# Side-chain changes in a nanobody designed against a DUF1488 protein

The target was a DUF1488 domain-containing protein from Herbaspirillum.

Target sequence: MHTSRIKFFKGFQIEVTVTSFGVHFYSFTNIRRLTKISAAGGESIFSEWIDQRARSCAMAFQNAFERAHTEIEKHEMHG

Starting nanobody, numbered sequentially along its chain: QVQLQESGGGLVQAGDSLRLSCTTSGSTSNINVWGWFRQAPGEEREFGASITRNGDTDYADSVKGRFTISRDNAKNTVYLQMNSLKAEDTAVYYCAAVSVRRRRRIPVSTYWGQGTQVTVSS

Here is the predicted structure of the unmutated complex.
């Protein structure tokens, strides 16, 4: 079973997909820059499978979105 | 797509050891976690053990200390070493894997093998 959420931050789309496997929840995050041509964004600037093996779906999403915010801020700083 | 093939099941006596193998084929570089699950007659499929691509392992309480999951990257094979087998370990054992493909609309997929029977007689 998979659950996905999409959020927007500083001109980027963050898509997180969470799946359960065993007693843990795992997440895959994909970050795309939004462009004037497409609201779904261009090519991915970052994607990551998180090995932190969360014990709940909510925690898996929280960890993934916090990680994604950090990556976007790092991307913006180098500029 | 990923295909999983279990082998190594059979009939053994209580106290014996048995080693299951799960060979993966297809897009195996996309797999991030492998696991062994089991299902006894009349029961729901239950988690046994898992191993991540980084080598982190996890076990159900019922098998901790007796079962060991390991992986051989070169052979695309995951193993379940089962020691000190008990009658309650009798089940069909399934290999499973979670694959991630970044270009897919739904990027995460779970694949299952057909299962291999383990029977422990006392």
């Amino acid at each position: 079973m998979h659950t996905s959420r999409i959020k927007f931050f500083k001109g980027f789309q963050i898509e997180v997909t969470v799946t359960s496997f065993g007693v843990h929840f795992y997440s895959f995050t994909n970050i795309r820059r939004l462009t004037k041509i497409s609201a779904a964004g261009g090519e991915s600037i970052f994607s990551e499978w998180i090995d932190q093996r969360a014990r709940s779906c909510a925690m898996a999403f929280q960890n993934a979105f916090e990680r994604a915010h950090t990556e976007i801020e790092k991307h913006e700083m180098h500029g | 797509q990923v295909q999983l093939q279990e082998s190594g099941g059979g009939l053994v006596q209580a106290g014996d050891s048995l080693r299951l193998s799960c060979t993966t084929s297809g897009s195996t570089s996309n797999i991030n976690v492998w696991g062994w699950f089991r299902q006894a007659p009349g029961e729901e499929r239950e988690f046994g053990a898992s191993i991540t691509r980084n080598g982190d392992t996890d076990y159900a309480d019922s098998v901790k200390g007796r079962f060991t999951i390991s992986r051989d990257n070169a052979k695309n094979t995951v193993y379940l070493q089962m020691n000190s087998l008990k009658a309650e370990d009798t089940a069909v054992y399934y290999c499973a894997a979670v694959s991630v493909r970044r270009r897919r609309r739904i990027p995460v997929s779970t694949y299952w093998g057909q299962g291999t029977q383990v029977t422990v007689s006392s």

Every structure and binding effect described here was predicted by computation rather than measured.

## CDR3 and CDR1 on the target's strands

Changing binder Val98 to Ile and Ser109 to Ala left the nanobody about as potent as the start in predicted binding. Ile98 lay against target Phe21 and Trp49 as valine had, suggesting room for a slightly larger aliphatic side chain. Ala109 gave up only a glancing contact with target His2. The starting sequence remained the working design.

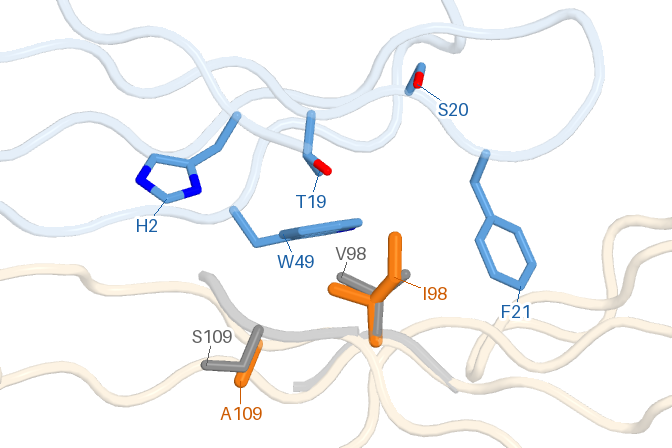
Val98 to Ile and Ser109 to Ala near target His2, Phe21 and Trp49, with old side chains gray, new ones orange and target residues blue. These views use one predicted model apiece and draw its polar contacts as dashes; a bond that most other predictions lack is treated as absent in the text.

The next design combined Val33 to Asn, Pro107 to Phe and Val108 to Pro, and the predicted verdict was a severely impaired binder. The original residues had covered target Phe21, Trp49, Phe28, His2, Thr17 and Thr19. No reliable bound arrangement emerged for the variant, so the damage could not be traced to any one change.

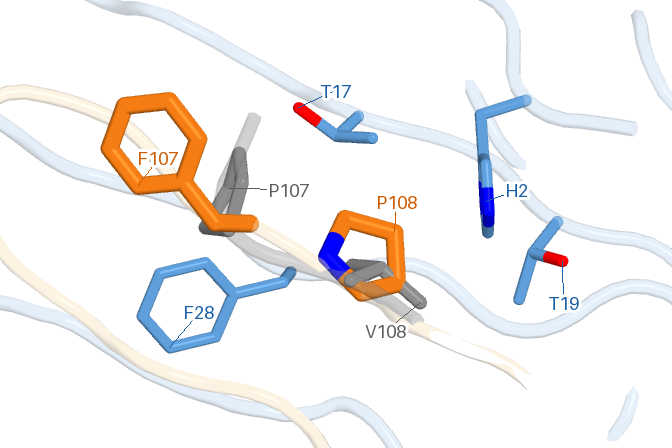
Val108 to Pro and Pro107 to Phe, laid onto the earlier pose beside target His2, Thr17, Thr19 and Phe28.

With only Val108 to Pro in place, the binder was predicted to underperform the working design. Valine had rested on target His2, Thr17 and Thr19, with a backbone hydrogen bond to His2. Proline sat against target Phe28 and Trp49 instead. Its ring restricts the backbone and removes the amide hydrogen, which may have displaced this stretch of CDR3.

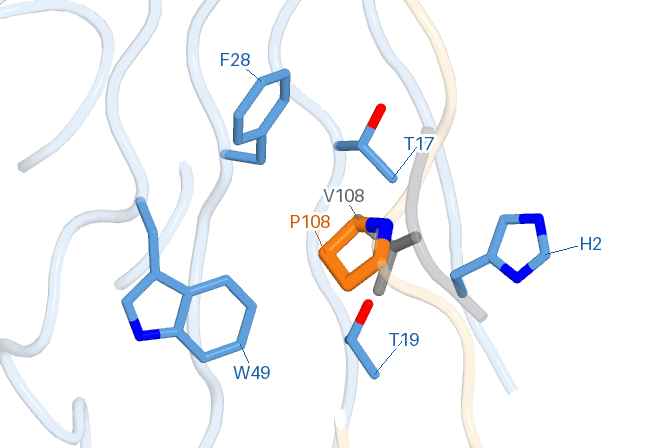
Val108 to Pro with target His2, Thr17, Thr19, Phe28 and Trp49.

Asn32 to Phe together with Asp56 to Gly left predicted potency about level with the working design. Binder position 32 moved from target Trp49 to Thr19, Tyr26 and Ile50, while position 56 still only grazed target Arg53. The new packing may have been offset by losses, since binder Val33 and Val98 left Trp49 and Asn54 lost its hydrogen bond to target Asp51. Neither change was kept.

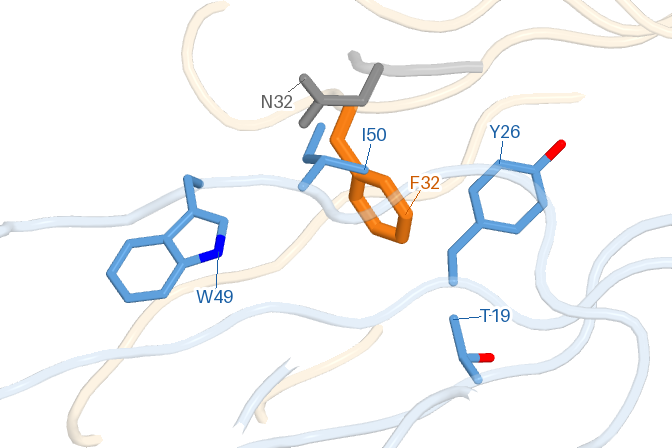
Asn32 to Phe with target Thr19, Tyr26, Trp49 and Ile50.

For Val33 to Thr, Asn54 to Thr and Arg102 to Trp, the computed verdict was a greatly impaired binder. Val33 had touched target Phe21 and Trp49, Asn54 had hydrogen-bonded to target Asp51, and Arg102 had leaned on target Phe28. The variant could not be placed with confidence. This design also put a polar residue at position 33, which hinted at a hydrophobic preference without isolating it.

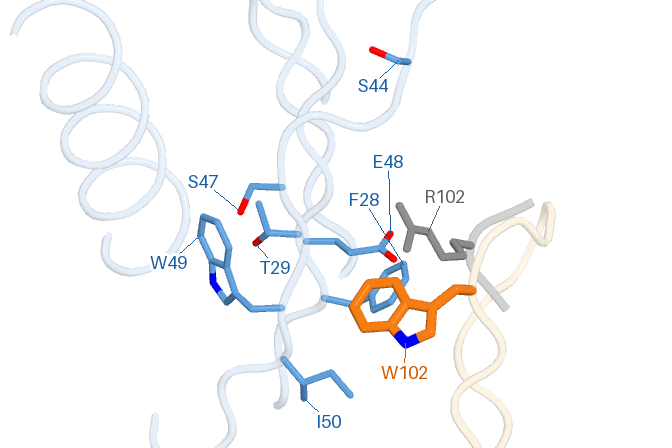
Arg102 to Trp near target Phe28, Ser47 and Trp49.

With Asn32 to Arg in place, the binder was predicted to outperform the working design. Both side chains lay against target Trp49, and binder Val33 lost its contact with that ring, so the contacts alone did not explain the gain. A cation–π interaction between arginine and the indole was one possibility. The change was carried forward.

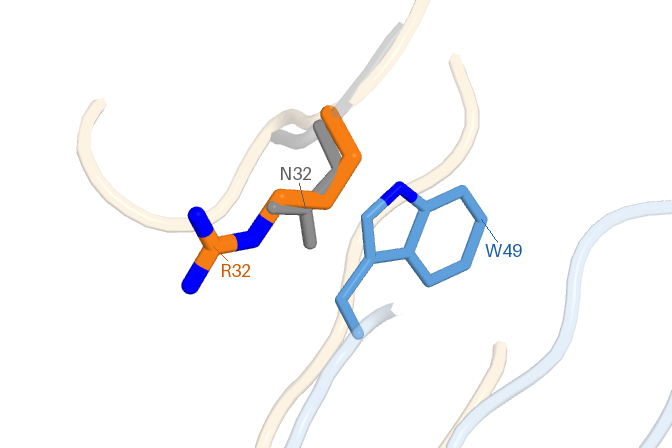
Binder Asn32 to Arg beside target Trp49.

## The aromatic patch and its margins

Thr57 to Gln with Thr110 to Tyr lowered predicted potency relative to the new working design. Gln57 turned a light touch on target Arg53 into a backbone hydrogen bond. Where Thr110 had skimmed target Thr19 and Phe21, tyrosine hydrogen-bonded to Thr19 and to the backbone of target Met1 and Ser20. These added contacts did not account for the decline, although hydrogen bonds do not always repay the cost of displacing water.

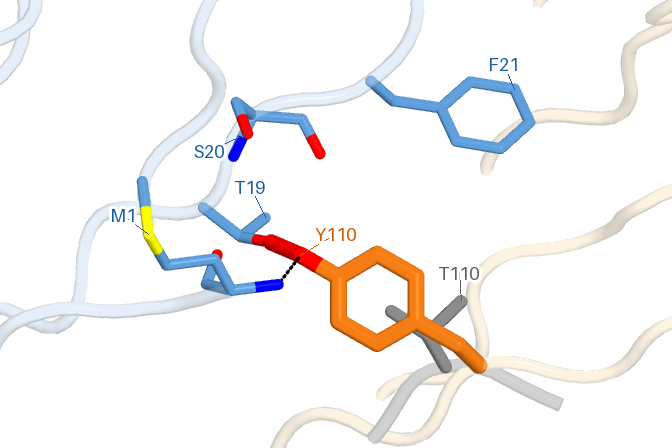
Thr110 to Tyr with target Met1, Thr19, Ser20 and Phe21.

The design carrying binder Arg32 to Gln and Val98 to Ile was predicted to be impaired. Gln32 still met target Trp49, and Ile98 still met Phe21 and Trp49. Because Ile98 had been tolerated earlier, loss of the arginine was the likelier cause, consistent with a positive charge suiting the tryptophan better than a neutral amide.

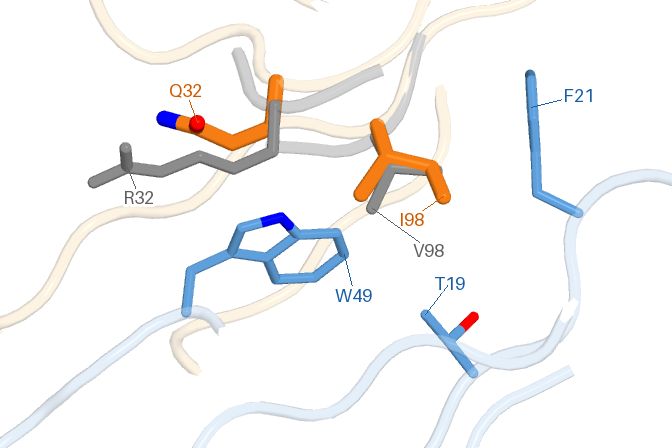
Binder Val98 to Ile and Arg32 to Gln with target Thr19, Phe21 and Trp49.

With Val33 to Ile, the binder roughly matched the working design in predicted binding. Valine had touched target Phe21, whereas isoleucine also reached Tyr26 and Trp49. Elsewhere, binder Asp58 stopped resting on target His24. The wider aromatic coverage brought no clear benefit, and valine was retained.

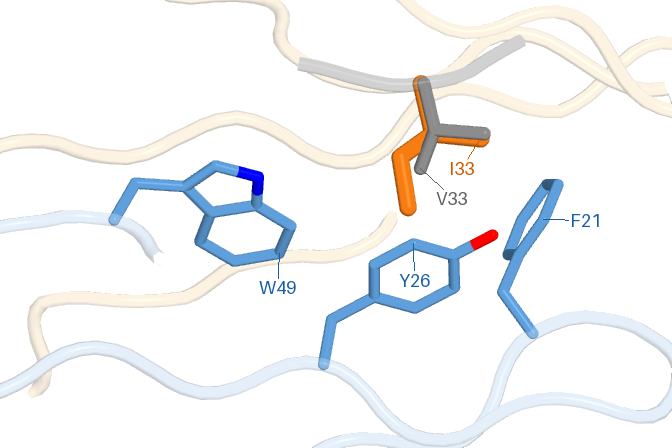
Val33 to Ile among target Phe21, Tyr26 and Trp49.

Asp56 to Pro and Arg102 to Leu together raised predicted potency above that of the working design. Pro56 only brushed target Arg53, on which aspartate had rested, and binder Asn54 settled against target Asp51. Leu102 kept the contact with target Phe28 and exchanged Ser47 for Asn30. A compact, uncharged side chain may have suited that surface, but this design did not separate the changes. Both were carried forward.

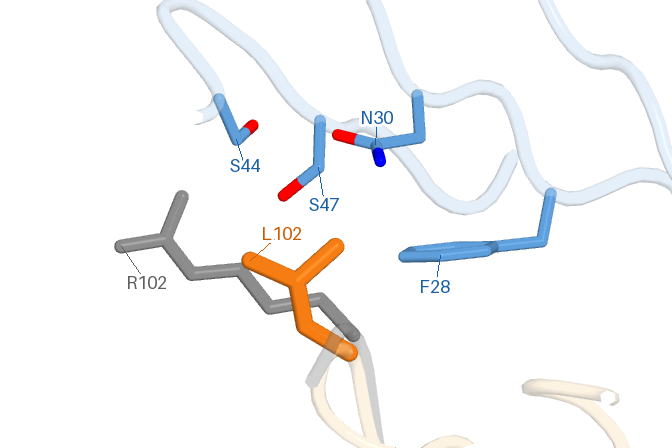
Arg102 to Leu with target Phe28, Asn30, Ser44 and Ser47.

For Val33 to Ile with Thr57 to Gln, the predicted verdict was an essentially equivalent binder. Ile33 added target Trp49 to valine's contacts with Phe21 and Tyr26, and binder Asp58 again came away from target His24. Position 57 stayed at the fringe of target Arg53. Neither change was adopted.

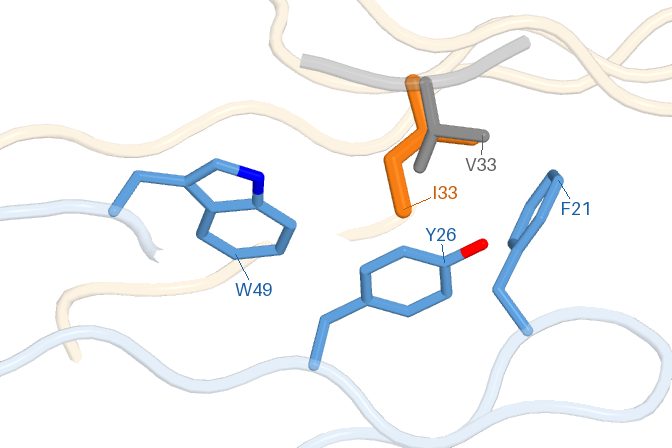
Val33 to Ile beside target Phe21, Tyr26 and Trp49.

## CDR2 and CDR3 across the target's sheet

With Pro56 to Ile, Ile106 to Ser and Pro107 to Tyr in place, the binder was predicted to outperform the working design. Ile56 lay against target Asp51 rather than near Arg53. Position 106 left the edge of target His2 to rest on Phe28 and hydrogen-bond to Glu15 through both backbone and side chain. Tyr107 made no lasting contact where proline had covered Phe28, and binder Leu102 also left that ring.

Binder Arg103 and Arg104 meanwhile gained backbone hydrogen bonds to target Arg32. This pattern suggested that CDR3 had settled into a new position along the target's strands, though no single change could be credited. All three were carried forward.

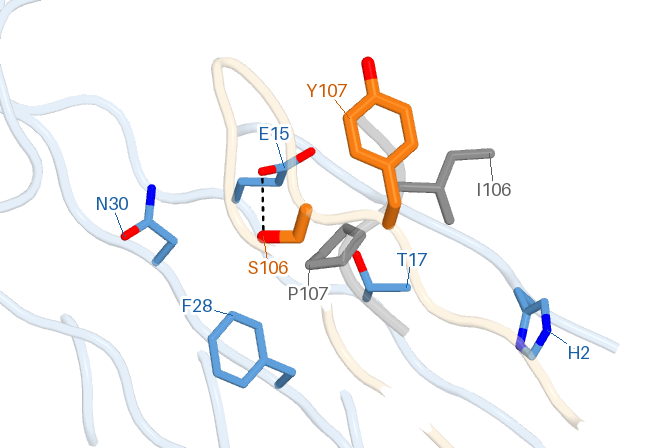
Ile106 to Ser and Pro107 to Tyr with target His2, Glu15 and Phe28.

Arg104 to Asp made the binder less potent than the working design in the prediction. Binder positions 103 and 104 lost their backbone hydrogen bonds to target Arg32, and Arg105 lost its salt bridge to target Glu15. New contacts from Tyr107 to Glu15 and from Leu102 to target Phe28 apparently did not compensate. The charge reversal seemed to have shifted the surrounding loop.

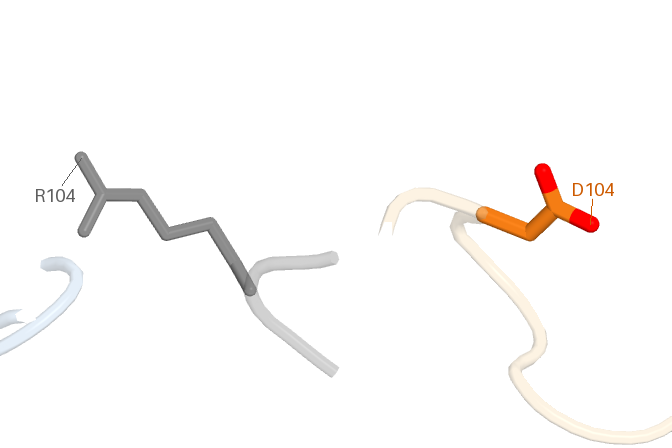
Arg104 to Asp, with the old binder laid onto the new pose and no target residue near enough to draw.

The computed verdict on Val98 to His was a severely impaired binder. Valine had nestled against target Phe21 and Trp49, and the histidine variant gave no dependable model of the complex. Since isoleucine had been tolerated here, the site probably required an aliphatic side chain and could not accommodate a polar ring.

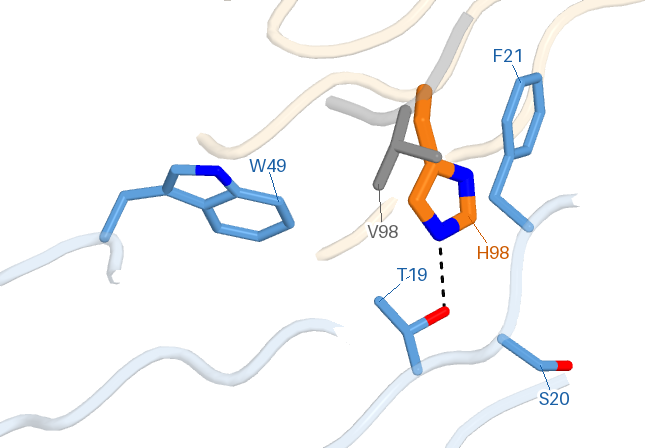
Val98 to His near target Thr19, Phe21 and Trp49.

With Asp58 to Gln, the binder was expected to underperform the working design. Aspartate had formed a salt bridge with target Arg53. Glutamine still touched Arg53 and also reached target His24, but the neutral amide could not keep the ion pair. Negative charge therefore appeared more valuable here than added packing.

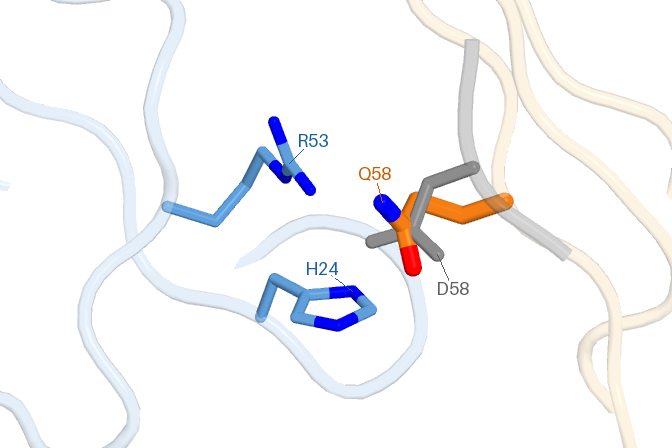
Asp58 to Gln with target His24 and Arg53.

Reverting Leu102 to Arg sharply reduced predicted potency relative to the working design. Arginine kept leucine's contact with target Asn30 and hydrogen-bonded to target Ser47, but its charge came close to that of target Arg32. Repulsion was the probable cause. Earlier designs had carried Arg102, so the penalty may have grown once CDR3 lay alongside the target's arginine.

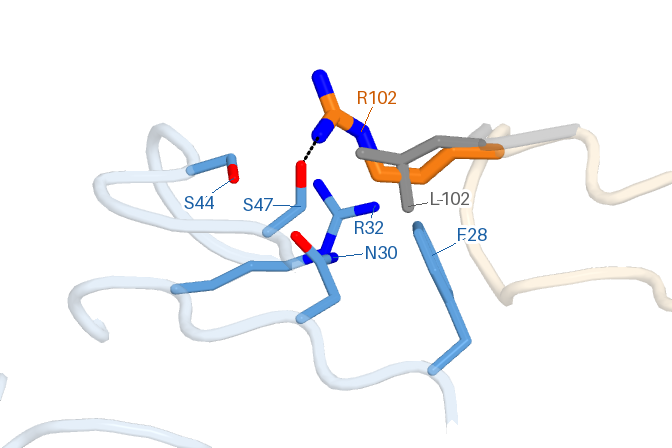
Leu102 to Arg with target Asn30, Arg32 and Ser47.

The design combining Thr52 to Ile, Ala96 to Arg and Ser106 to Thr was predicted to be greatly impaired. Ile52 touched target Tyr26 and Asp51 but lacked threonine's hydrogen bond to Asp51. Arg96 set a long, charged side chain against target Phe21, and binder Phe37 lost contact with target Gly22. Thr106 reproduced serine's contacts with target Glu15 and Phe28, making the other changes the likelier causes.

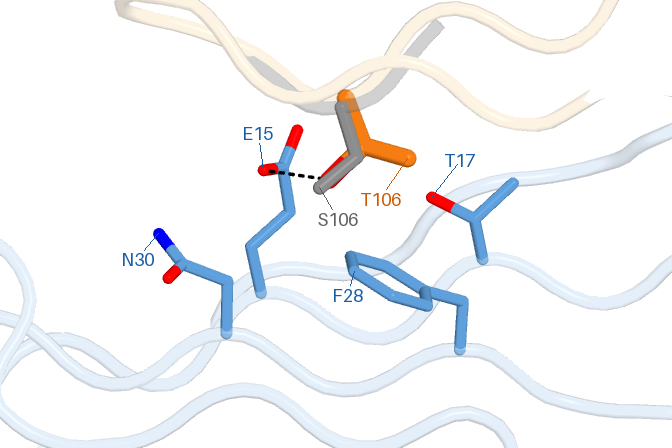
Ser106 to Thr with target Glu15, Thr17, Phe28 and Asn30.

With Ser106 to Ile in place, the binder was predicted to outperform the working design. Isoleucine gave up the side-chain hydrogen bond to target Glu15, kept the backbone one, and spread over target Glu15, Thr17, Phe28, Thr29 and Asn30. Broader packing apparently outweighed the hydroxyl. The change was kept, restoring the starting residue in new surroundings and suggesting that the earlier gain had not depended on serine.

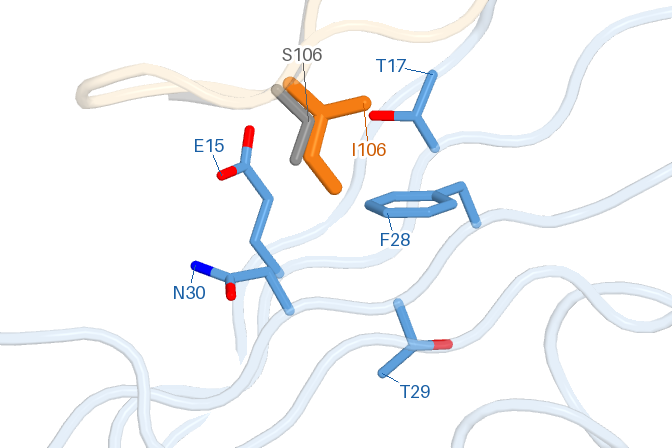
Ser106 to Ile with target Glu15, Thr17, Phe28, Thr29 and Asn30.

## The whole interface

This last design was the best overall, with predicted binding far better than that of the start. Its net changes were Asn32 to Arg, Asp56 to Ile, Arg102 to Leu and Pro107 to Tyr.

Final sequence: QVQLQESGGGLVQAGDSLRLSCTTSGSTSNIRVWGWFRQAPGEEREFGASITRNGITDYADSVKGRFTISRDNAKNTVYLQMNSLKAEDTAVYYCAAVSVRLRRRIYVSTYWGQGTQVTVSS

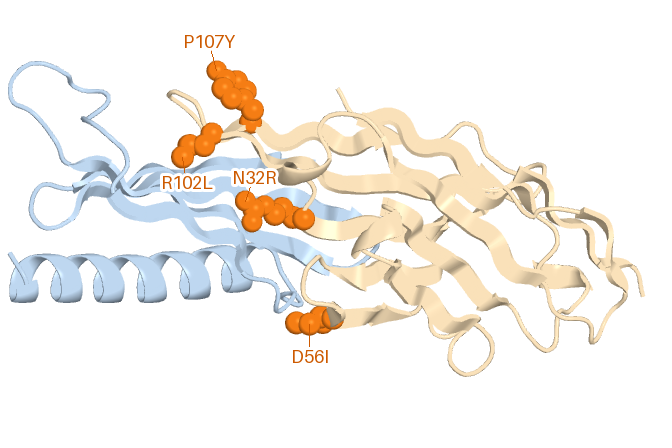
The final complex, with the target pale blue, the binder pale orange and side chains that differ from the start as orange spheres.

The predictions favored a binder that covered target Phe21, Tyr26, Phe28 and Trp49 with small aliphatic side chains, here Val33, Ala96, Val98 and Val100, and placed arginine at binder position 32 beside Trp49. Isoleucine was tolerated at 33 and 98 without clear benefit. In CDR2, they favored an acid at 58 opposite target Arg53. The best design also met target Asp51 with hydrogen bonds from Thr52 and Asn54 and packing from Ile56, although none of these was tested alone.

In CDR3, the predictions favored uncharged leucine at 102, arginine over aspartate at 104, and isoleucine at 106, with backbone hydrogen bonds to target Glu15 and Arg32. They disfavored histidine at 98, proline at 108, and positive charge at 102 near target Arg32. Polar residues at 33 and a bulky, charged residue at 96 also appeared worth avoiding, though that evidence came only from combined changes.